# Tuning a minibinder against a DNA polymerase beta-like region

Our target is a DNA polymerase beta-like region from Methanospirillum hungatei, possibly one domain of a larger protein.

Target sequence: MNPAIKDTNKDVIQKALEIMKNSTDFSKIRFIALYGSVATGESTIHSDIDITISCTMERLEAELYRISLLSELPEKIALNIFENLPLYIRKSVLGGVFLYMQDEDEVYDLAYDTIREYNLFKPHLDDYTGERFIA

Starting binder, 83 residues: DEFEELLEKLVKSEMEFEKVVYEGDISKEKVLRKKEGKAAKGAGELKDYIEKNPHSEKEKKLLNILVKEFAPHVKAFEEIINQ

Predicted structure:
Amino acid sequence: MNPAIKDTNKDVIQKALEIMKNSTDFSKIRFIALYGSVATGESTIHSDIDITISCTMERLEAELYRISLLSELPEKIALNIFENLPLYIRKSVLGGVFLYMQDEDEVYDLAYDTIREYNLFKPHLDDYTGERFIA
Amino acid sequence: DEFEELLEKLVKSEMEFEKVVYEGDISKEKVLRKKEGKAAKGAGELKDYIEKNPHSEKEKKLLNILVKEFAPHVKAFEEIINQ
């Protein structure tokens, strides 16, 4: 467990994990990751808890799943689908805290491919501030 | 189910808008505004459906989530274009 995560956020995160584990599509989740200020311990009481899930669903199905989960999750949770995020945000997510991995080898392969792709496009990506598109 | 069809339509149109926004190509302003309009129309259609039909609080919450998530992306992109 990452010691930088505050106790009050740990309770909210644990509740979110239980909701996801009890969902009908949980078997399709590859990983669940926490990133942003909550993951680094720099959060305030007003900060959202940024959670990203990777899943095997097609993009529209994954987005519908995300929206359905949000209707059940604590309001403080901001939820994203890894595969629907732009590359620079996906790379940022991989630097966060992994809360769940269905198959570690597959997740590491996905992470390696993502980082490799990011390094190929890094000079072009530095011209944009991705933070404007973070939900 | 008609709610699910309208929800799917709205979600798809918002994803299409966000994809073009993430590409960051300012020359695509007309495409972006057209996709923004399509998503806004989809939100209106879902809102109209909810107002006319018996529905759960979950359905209202889903619409509110989608509307709340869409508007900041529109504002962020328009700030970039108007510089």
């Amino acid at each position: 467990m990452n010691p930088a995560i505050k106790d009050t956020n740990k309770d909210v995160i644990q509740k979110a994990l239980e909701i996801m584990k009890n969902s009908t599509d949980f078997s399709k989740i590859r990983f669940i990751a926490l990133y942003g200020s909550v993951a680094t311990g720099e959060s305030t009481i007003h900060s959202d808890i940024d959670i990203t899930i990777s899943c095997t669903m097609e993009r529209l199905e994954a987005e519908l799943y995300r929206i359905s989960l949000l209707s059940e999750l604590p309001e403080k949770i901001a939820l994203n689908i890894f595969e629907n995020l732009p590359l620079y945000i996906r790379k940022s997510v991989l630097g966060g805290v992994f809360l769940y991995m269905q198959d570690e080898d597959e997740v590491y392969d996905l992470a390696y491919d993502t980082i490799r792709e990011y390094n190929l496009f890094k000079p072009h990506l530095d011209d944009y501030t991705g933070e404007r598109f973070i939900a | 189910d008609e709610f699910e069809e309208l929800l799917e339509k709205l979600v798809k149109s918002e994803m299409e808008f966000e994809k073009v926004v993430y590409e960051g190509d300012i020359s695509k302003e007309k495409v972006l505004r057209k996709k923004e309009g399509k998503a806004a129309k989809g939100a209106g259609e879902l809102k109209d459906y909810i107002e006319k039909n018996p529905h759960s609080e979950k359905e209202k919450k889903l619409l509110n989530i989608l509307v709340k998530e869409f508007a900041p992306h529109v504002k962020a992109f328009e700030e970039i274009i108007n510089q």

The site is a helical stretch of the target, from Arg59 to Glu72. From the binder's first helix, Glu8, Val11 and Met15 cover the patch around target Leu60 and Leu64, while Tyr22 reaches target Pro86. From its third helix, Lys61, Leu62, Ile65, Leu66 and Glu69 meet the region from target Glu63 to Ser71.

Every structure and every effect on binding we discuss is a computer prediction, with nothing measured. We compare each mutant with the parent sequence, meaning the best design so far.

## E69L

With E69L, the binder's predicted hold on the target loosens dramatically. In the parent, Glu69 on the third helix forms a salt bridge with target Arg66. Leucine cannot pair with that charge, which may be why no reliable bound structure emerges.

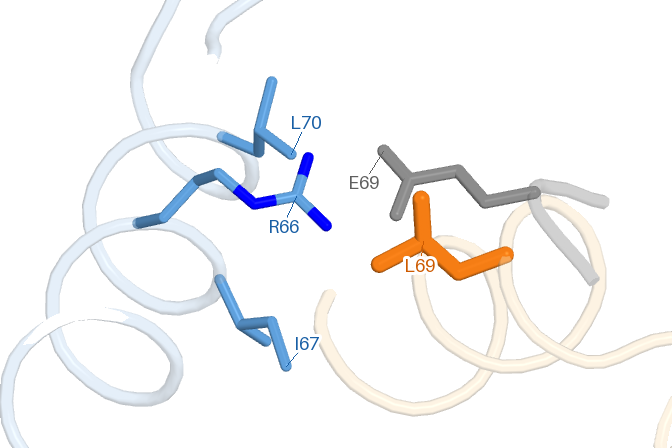
E69L near target Arg66, Ile67 and Leu70, with the old side chain gray, the new one orange and target residues blue. In every panel, a dashed line is a polar contact in that particular model; the discussion ignores those that don't recur across predictions.

## E79I

So here's the deal with E79I: predicted binding is about the same. Neither residue at this third-helix position keeps in touch with the target. Elsewhere, binder Val11 and Ile65 pick up target Ile67, and Lys61 lets go of target Ser71, with no net benefit.

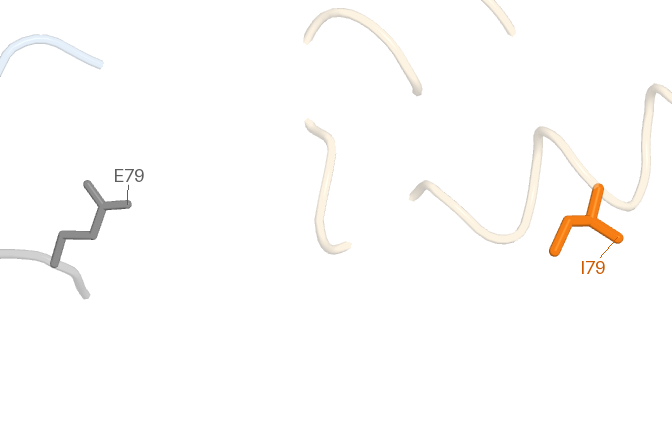
E79I, with the old binder laid onto the new pose and no target residue close enough to draw.

## E69R

With E69R in place, the target is expected to be engaged far less well than by the parent. Again, there is no trustworthy pose. Glu69 lies near target Glu63, so a positive charge might look attractive, but arginine replaces the salt bridge to target Arg66 with a likely repulsion. Together with leucine, this suggests the bridge matters.

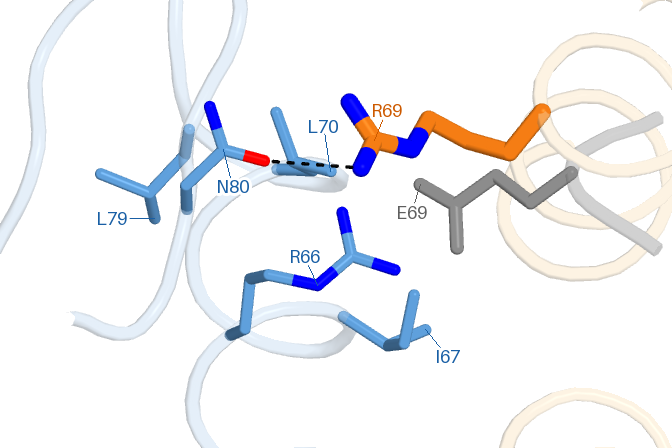
E69R with target Arg66, Ile67, Leu70, Leu79 and Asn80.

## E79L

The E79L mutant is predicted to bind about as well as the parent. Leucine, like glutamate and isoleucine, finds no lasting partner on the target, so a greasy side chain here seems to have nothing to bury itself against.

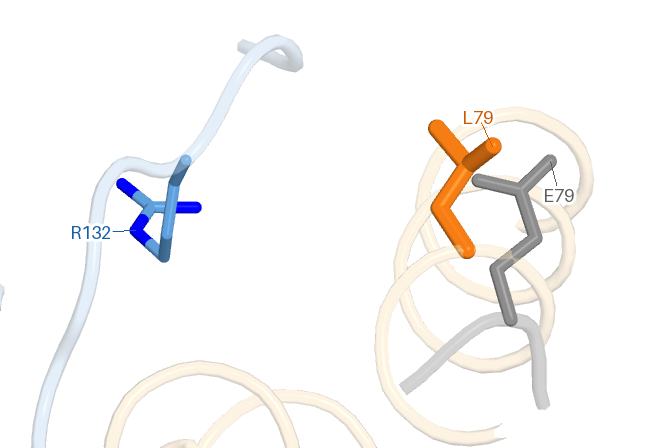
E79L with target Arg132.

## V11I

With V11I in place, predicted binding falls. Val11, on the first helix, nestles against target Leu60, Glu63 and Leu64. Isoleucine keeps the leucines but loses Glu63. It is only one carbon larger, so this spot may already be comfortably filled.

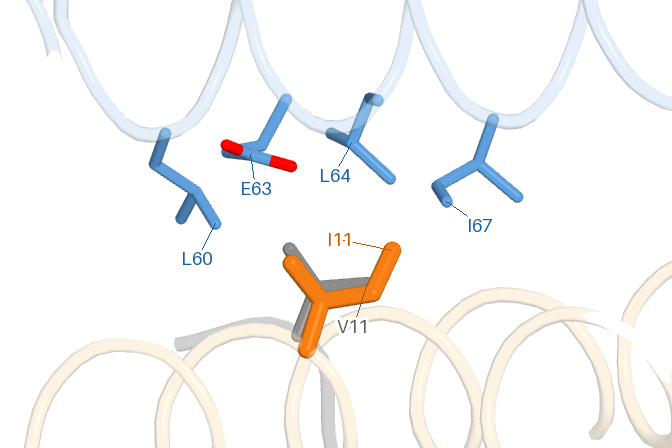
V11I with target Leu60, Glu63, Leu64 and Ile67.

## L66I

If we make L66I, the binder is expected to bind worse. Leu66, on the third helix, rests on target Ile67, and isoleucine no longer holds that contact. Binder Ile65 picks up Ile67 and Glu69 touches target Leu70, evidently without compensating. Branching closer to the backbone probably costs the side chain its reach.

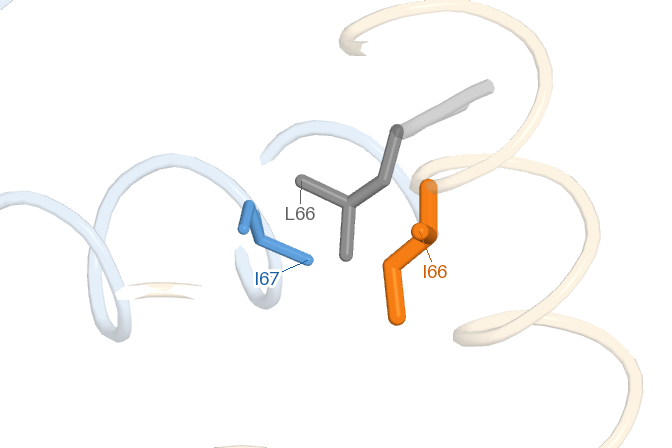
L66I with target Ile67.

## L7Y

With L7Y, the modelled grip becomes far weaker, and no dependable pose is found. Leu7, on the first helix, has no consistent target contact in this parent, so contacts don't explain the loss. Perhaps the bulky ring disturbs the binder's own packing.

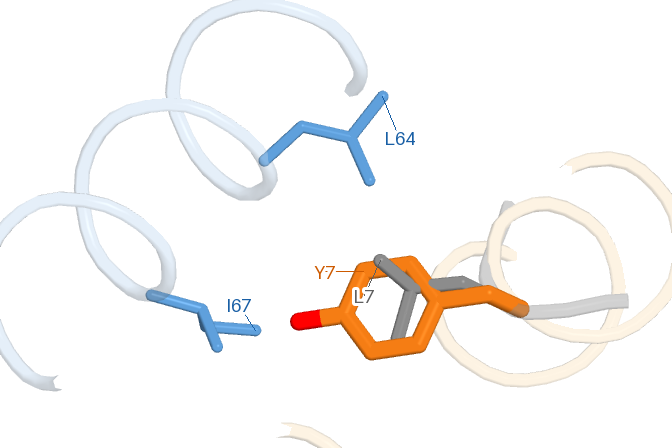
L7Y with target Leu64 and Ile67.

## L7N

The story with L7N is that predicted binding is far worse, again without a credible pose. Asparagine is close to leucine in size, but polar and less comfortable in a helix. Bulk alone cannot account for both mutants, so the position may need leucine's combination of shape and hydrophobicity.

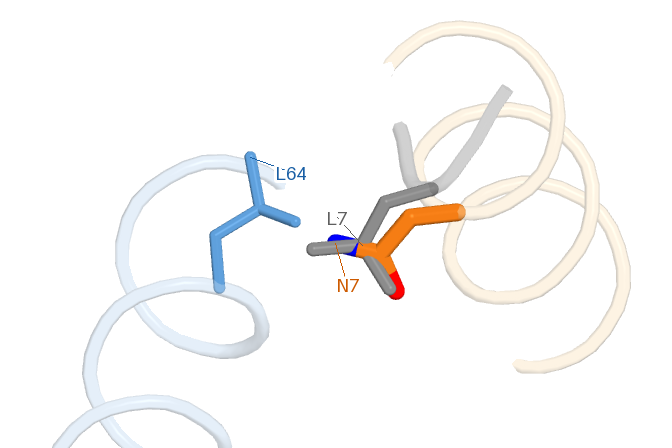
L7N with target Leu64.

## P72Q

With P72Q in place, the target is predicted to be engaged far better than by the parent. Neither proline nor glutamine here makes a stable target contact, but binder Lys58 gains a hydrogen bond to target Ser68. Proline lacks the backbone hydrogen that a helix uses for bonding, so replacing it plausibly lets the third helix sit better. We carry P72Q forward into the parent sequence.

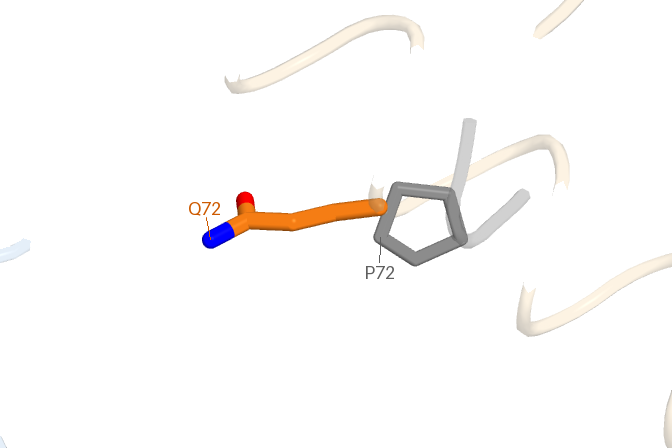
P72Q, with no target residue close enough to draw.

## Y22F

The Y22F mutant binds about as well as our new parent, by prediction. In that parent, Tyr22 on the first helix touches target Pro86, Ile134 and Ala135. Phenylalanine keeps only Pro86, so the hydroxyl and the contacts with the target's tail look dispensable.

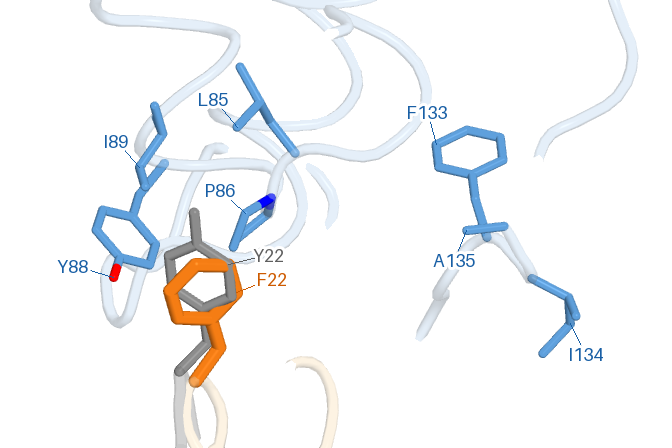
Y22F with target residues including Pro86, Ile134 and Ala135.

## L66E

With L66E in place, computed binding drops steeply, and the binder has no convincing pose. Glutamate puts a charge where leucine lay against target Ile67. Given the isoleucine result, this position appears to need both a nonpolar surface and the right shape.

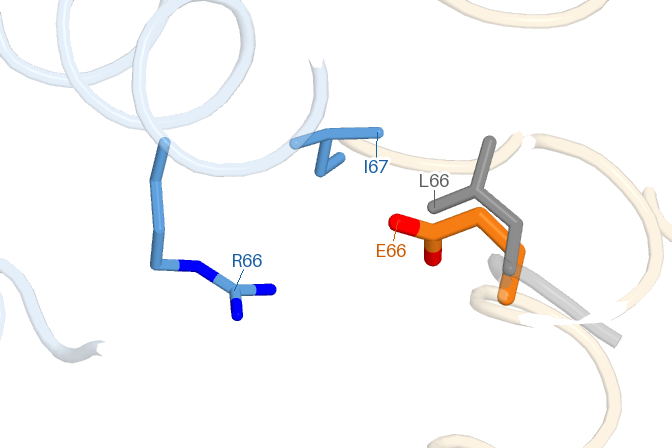
L66E with target Arg66 and Ile67.

## I65R

Make I65R, and the binder is expected to bind far worse. Ile65, on the third helix, sits against target Leu70 and Ser71. Arginine still touches Leu70, reaches Glu75, and hydrogen-bonds to the target backbone at Leu70, Leu73, Pro74 and Ile77.

But the pose shifts: binder Leu7 and Glu8 leave target Leu64, and Val11 leaves target Leu60. The new bonds apparently cannot repay the loss of that packing.

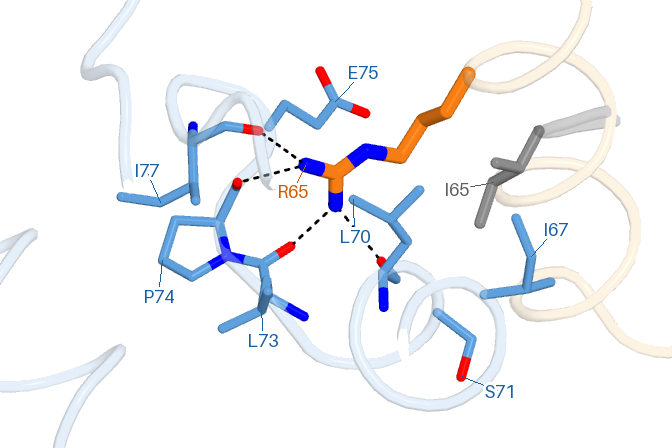
I65R with target residues including Leu70, Ser71, Leu73, Pro74, Glu75 and Ile77.

## L7G

With L7G, the predicted hold slackens greatly. In the current parent, Leu7 does touch target Leu64. Glycine gives that up, and binder Lys58 loses its hydrogen bond to target Ser68. Since tyrosine and asparagine fared badly even before Leu7 made steady contact, leucine may also support the binder's fold.

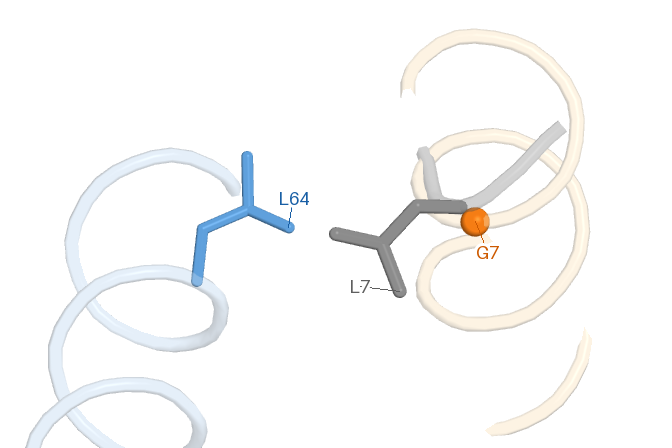
L7G with target Leu64.

## Y22V

Here's where we land with Y22V: predicted binding is worse. Valine keeps target Pro86 and loses Ile134 and Ala135, just as phenylalanine does, so contacts alone don't separate them. An aromatic ring may cover Pro86 more fully, or suit the helix better than valine.

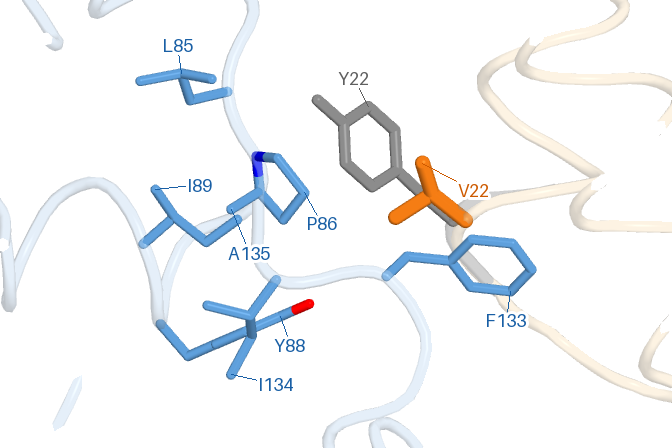
Y22V with target residues including Pro86, Ile134 and Ala135.

## L62E

With L62E in place, the modelled engagement is better than the parent's. On the third helix, glutamate lies against target Ile67 as leucine did. Binder Lys58 adds hydrogen bonds to target Ser71 and the backbone of Ser68, and Glu8 gains target Leu60. Binder Glu18 also loses its unfavorable closeness to target Glu63, though Lys61 gives up its bond to the Ser71 backbone.

Glu62 sits one turn from Lys58 and may help to position it. L62E joins P72Q in the parent sequence.

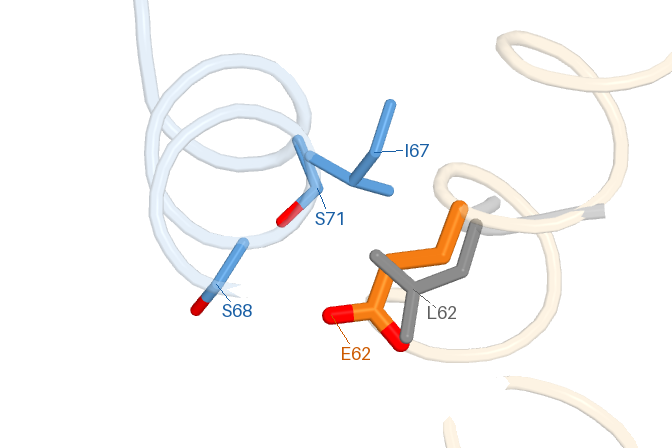
L62E with target Ile67, Ser68 and Ser71.

## K35R

The K35R mutant is predicted to bind worse. Position 35 is on the binder's second helix, where neither lysine nor arginine holds a target contact. The charge is conserved, and the interface offers no explanation.

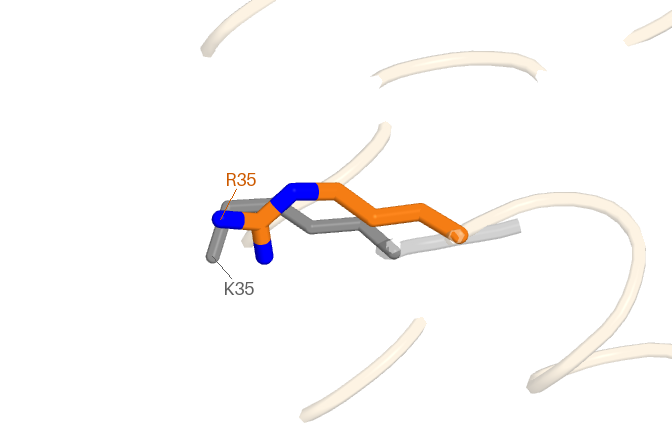
K35R, with no target residue close enough to draw.

## K12A

With K12A in place, expected binding stays about level. Lys12, on the first helix, only grazes target Leu60, while alanine settles against it. That small nonpolar contact brings no evident gain, and we keep the lysine.

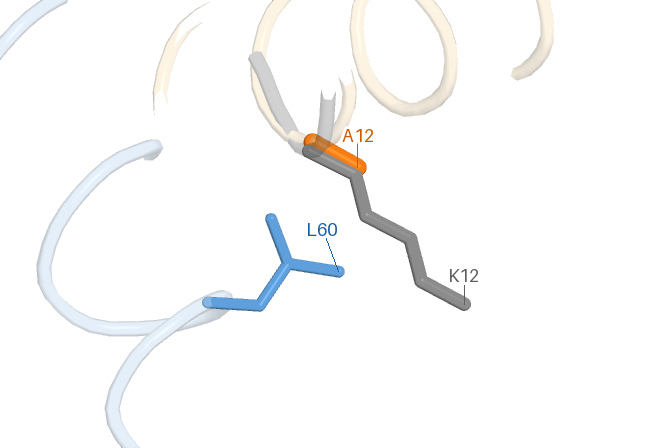
K12A with target Leu60.

## I65V

If we make I65V, the binder is predicted to bind worse. The shorter valine keeps target Leu70 but loses Ser71, and binder Glu18 is again near the like charge of target Glu63. With arginine also disfavored, isoleucine seems the best fit of those tried.

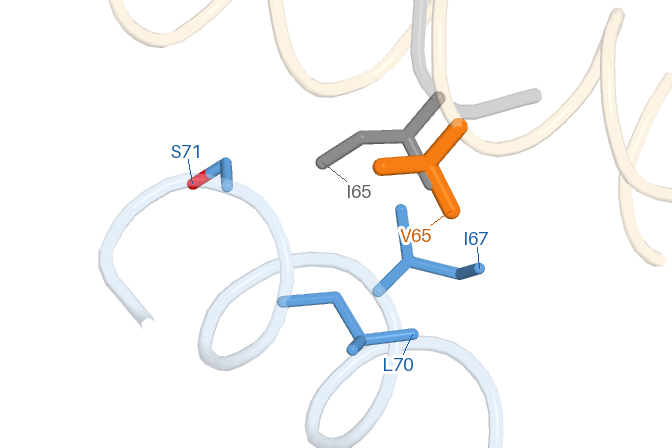
I65V with target Ile67, Leu70 and Ser71.

## What this target wants

The best design overall carries L62E/P72Q. Its modelled interface is confident, and it is predicted to bind far better than the starting binder.

Final sequence: DEFEELLEKLVKSEMEFEKVVYEGDISKEKVLRKKEGKAAKGAGELKDYIEKNPHSEKEKKELNILVKEFAQHVKAFEEIINQ

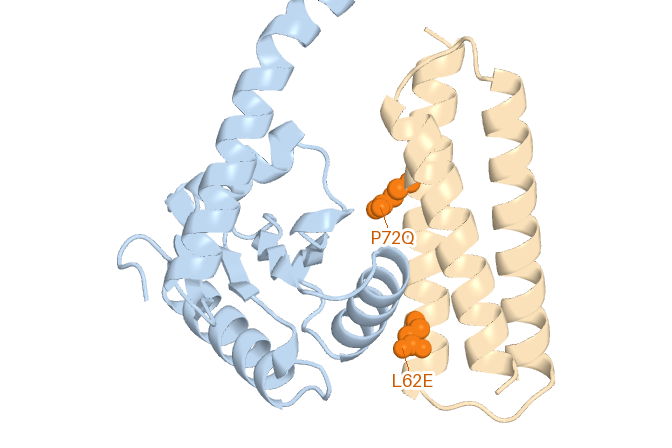
The final complex, with the target pale blue, the binder pale orange and the side chains that differ from the start as orange spheres.

The predictions favor well-fitted nonpolar side chains along the target helix. Binder Leu7, Val11 and Met15 cover the patch around target Leu60 and Leu64, Leu66 meets target Ile67, and Ile65 spans target Leu70 and Ser71. Even conservative swaps at binder positions 11, 65 and 66 cost predicted binding. Off to the side, position 22 does best with an aromatic ring.

Around that packing, they favor specific polar partners. Binder Glu69 pairs with target Arg66, while Lys58 hydrogen-bonds to target Ser68 and Ser71 and forms a salt bridge with target Glu72. Glutamate is preferred to leucine at binder position 62, and glutamine to proline at 72, both probably for indirect reasons.

Finally, the predictions argue against replacing binder Leu7, Lys35 or Glu69, against charge at positions 65 and 66, and against trading the packing on the target's leucines for extra hydrogen bonds.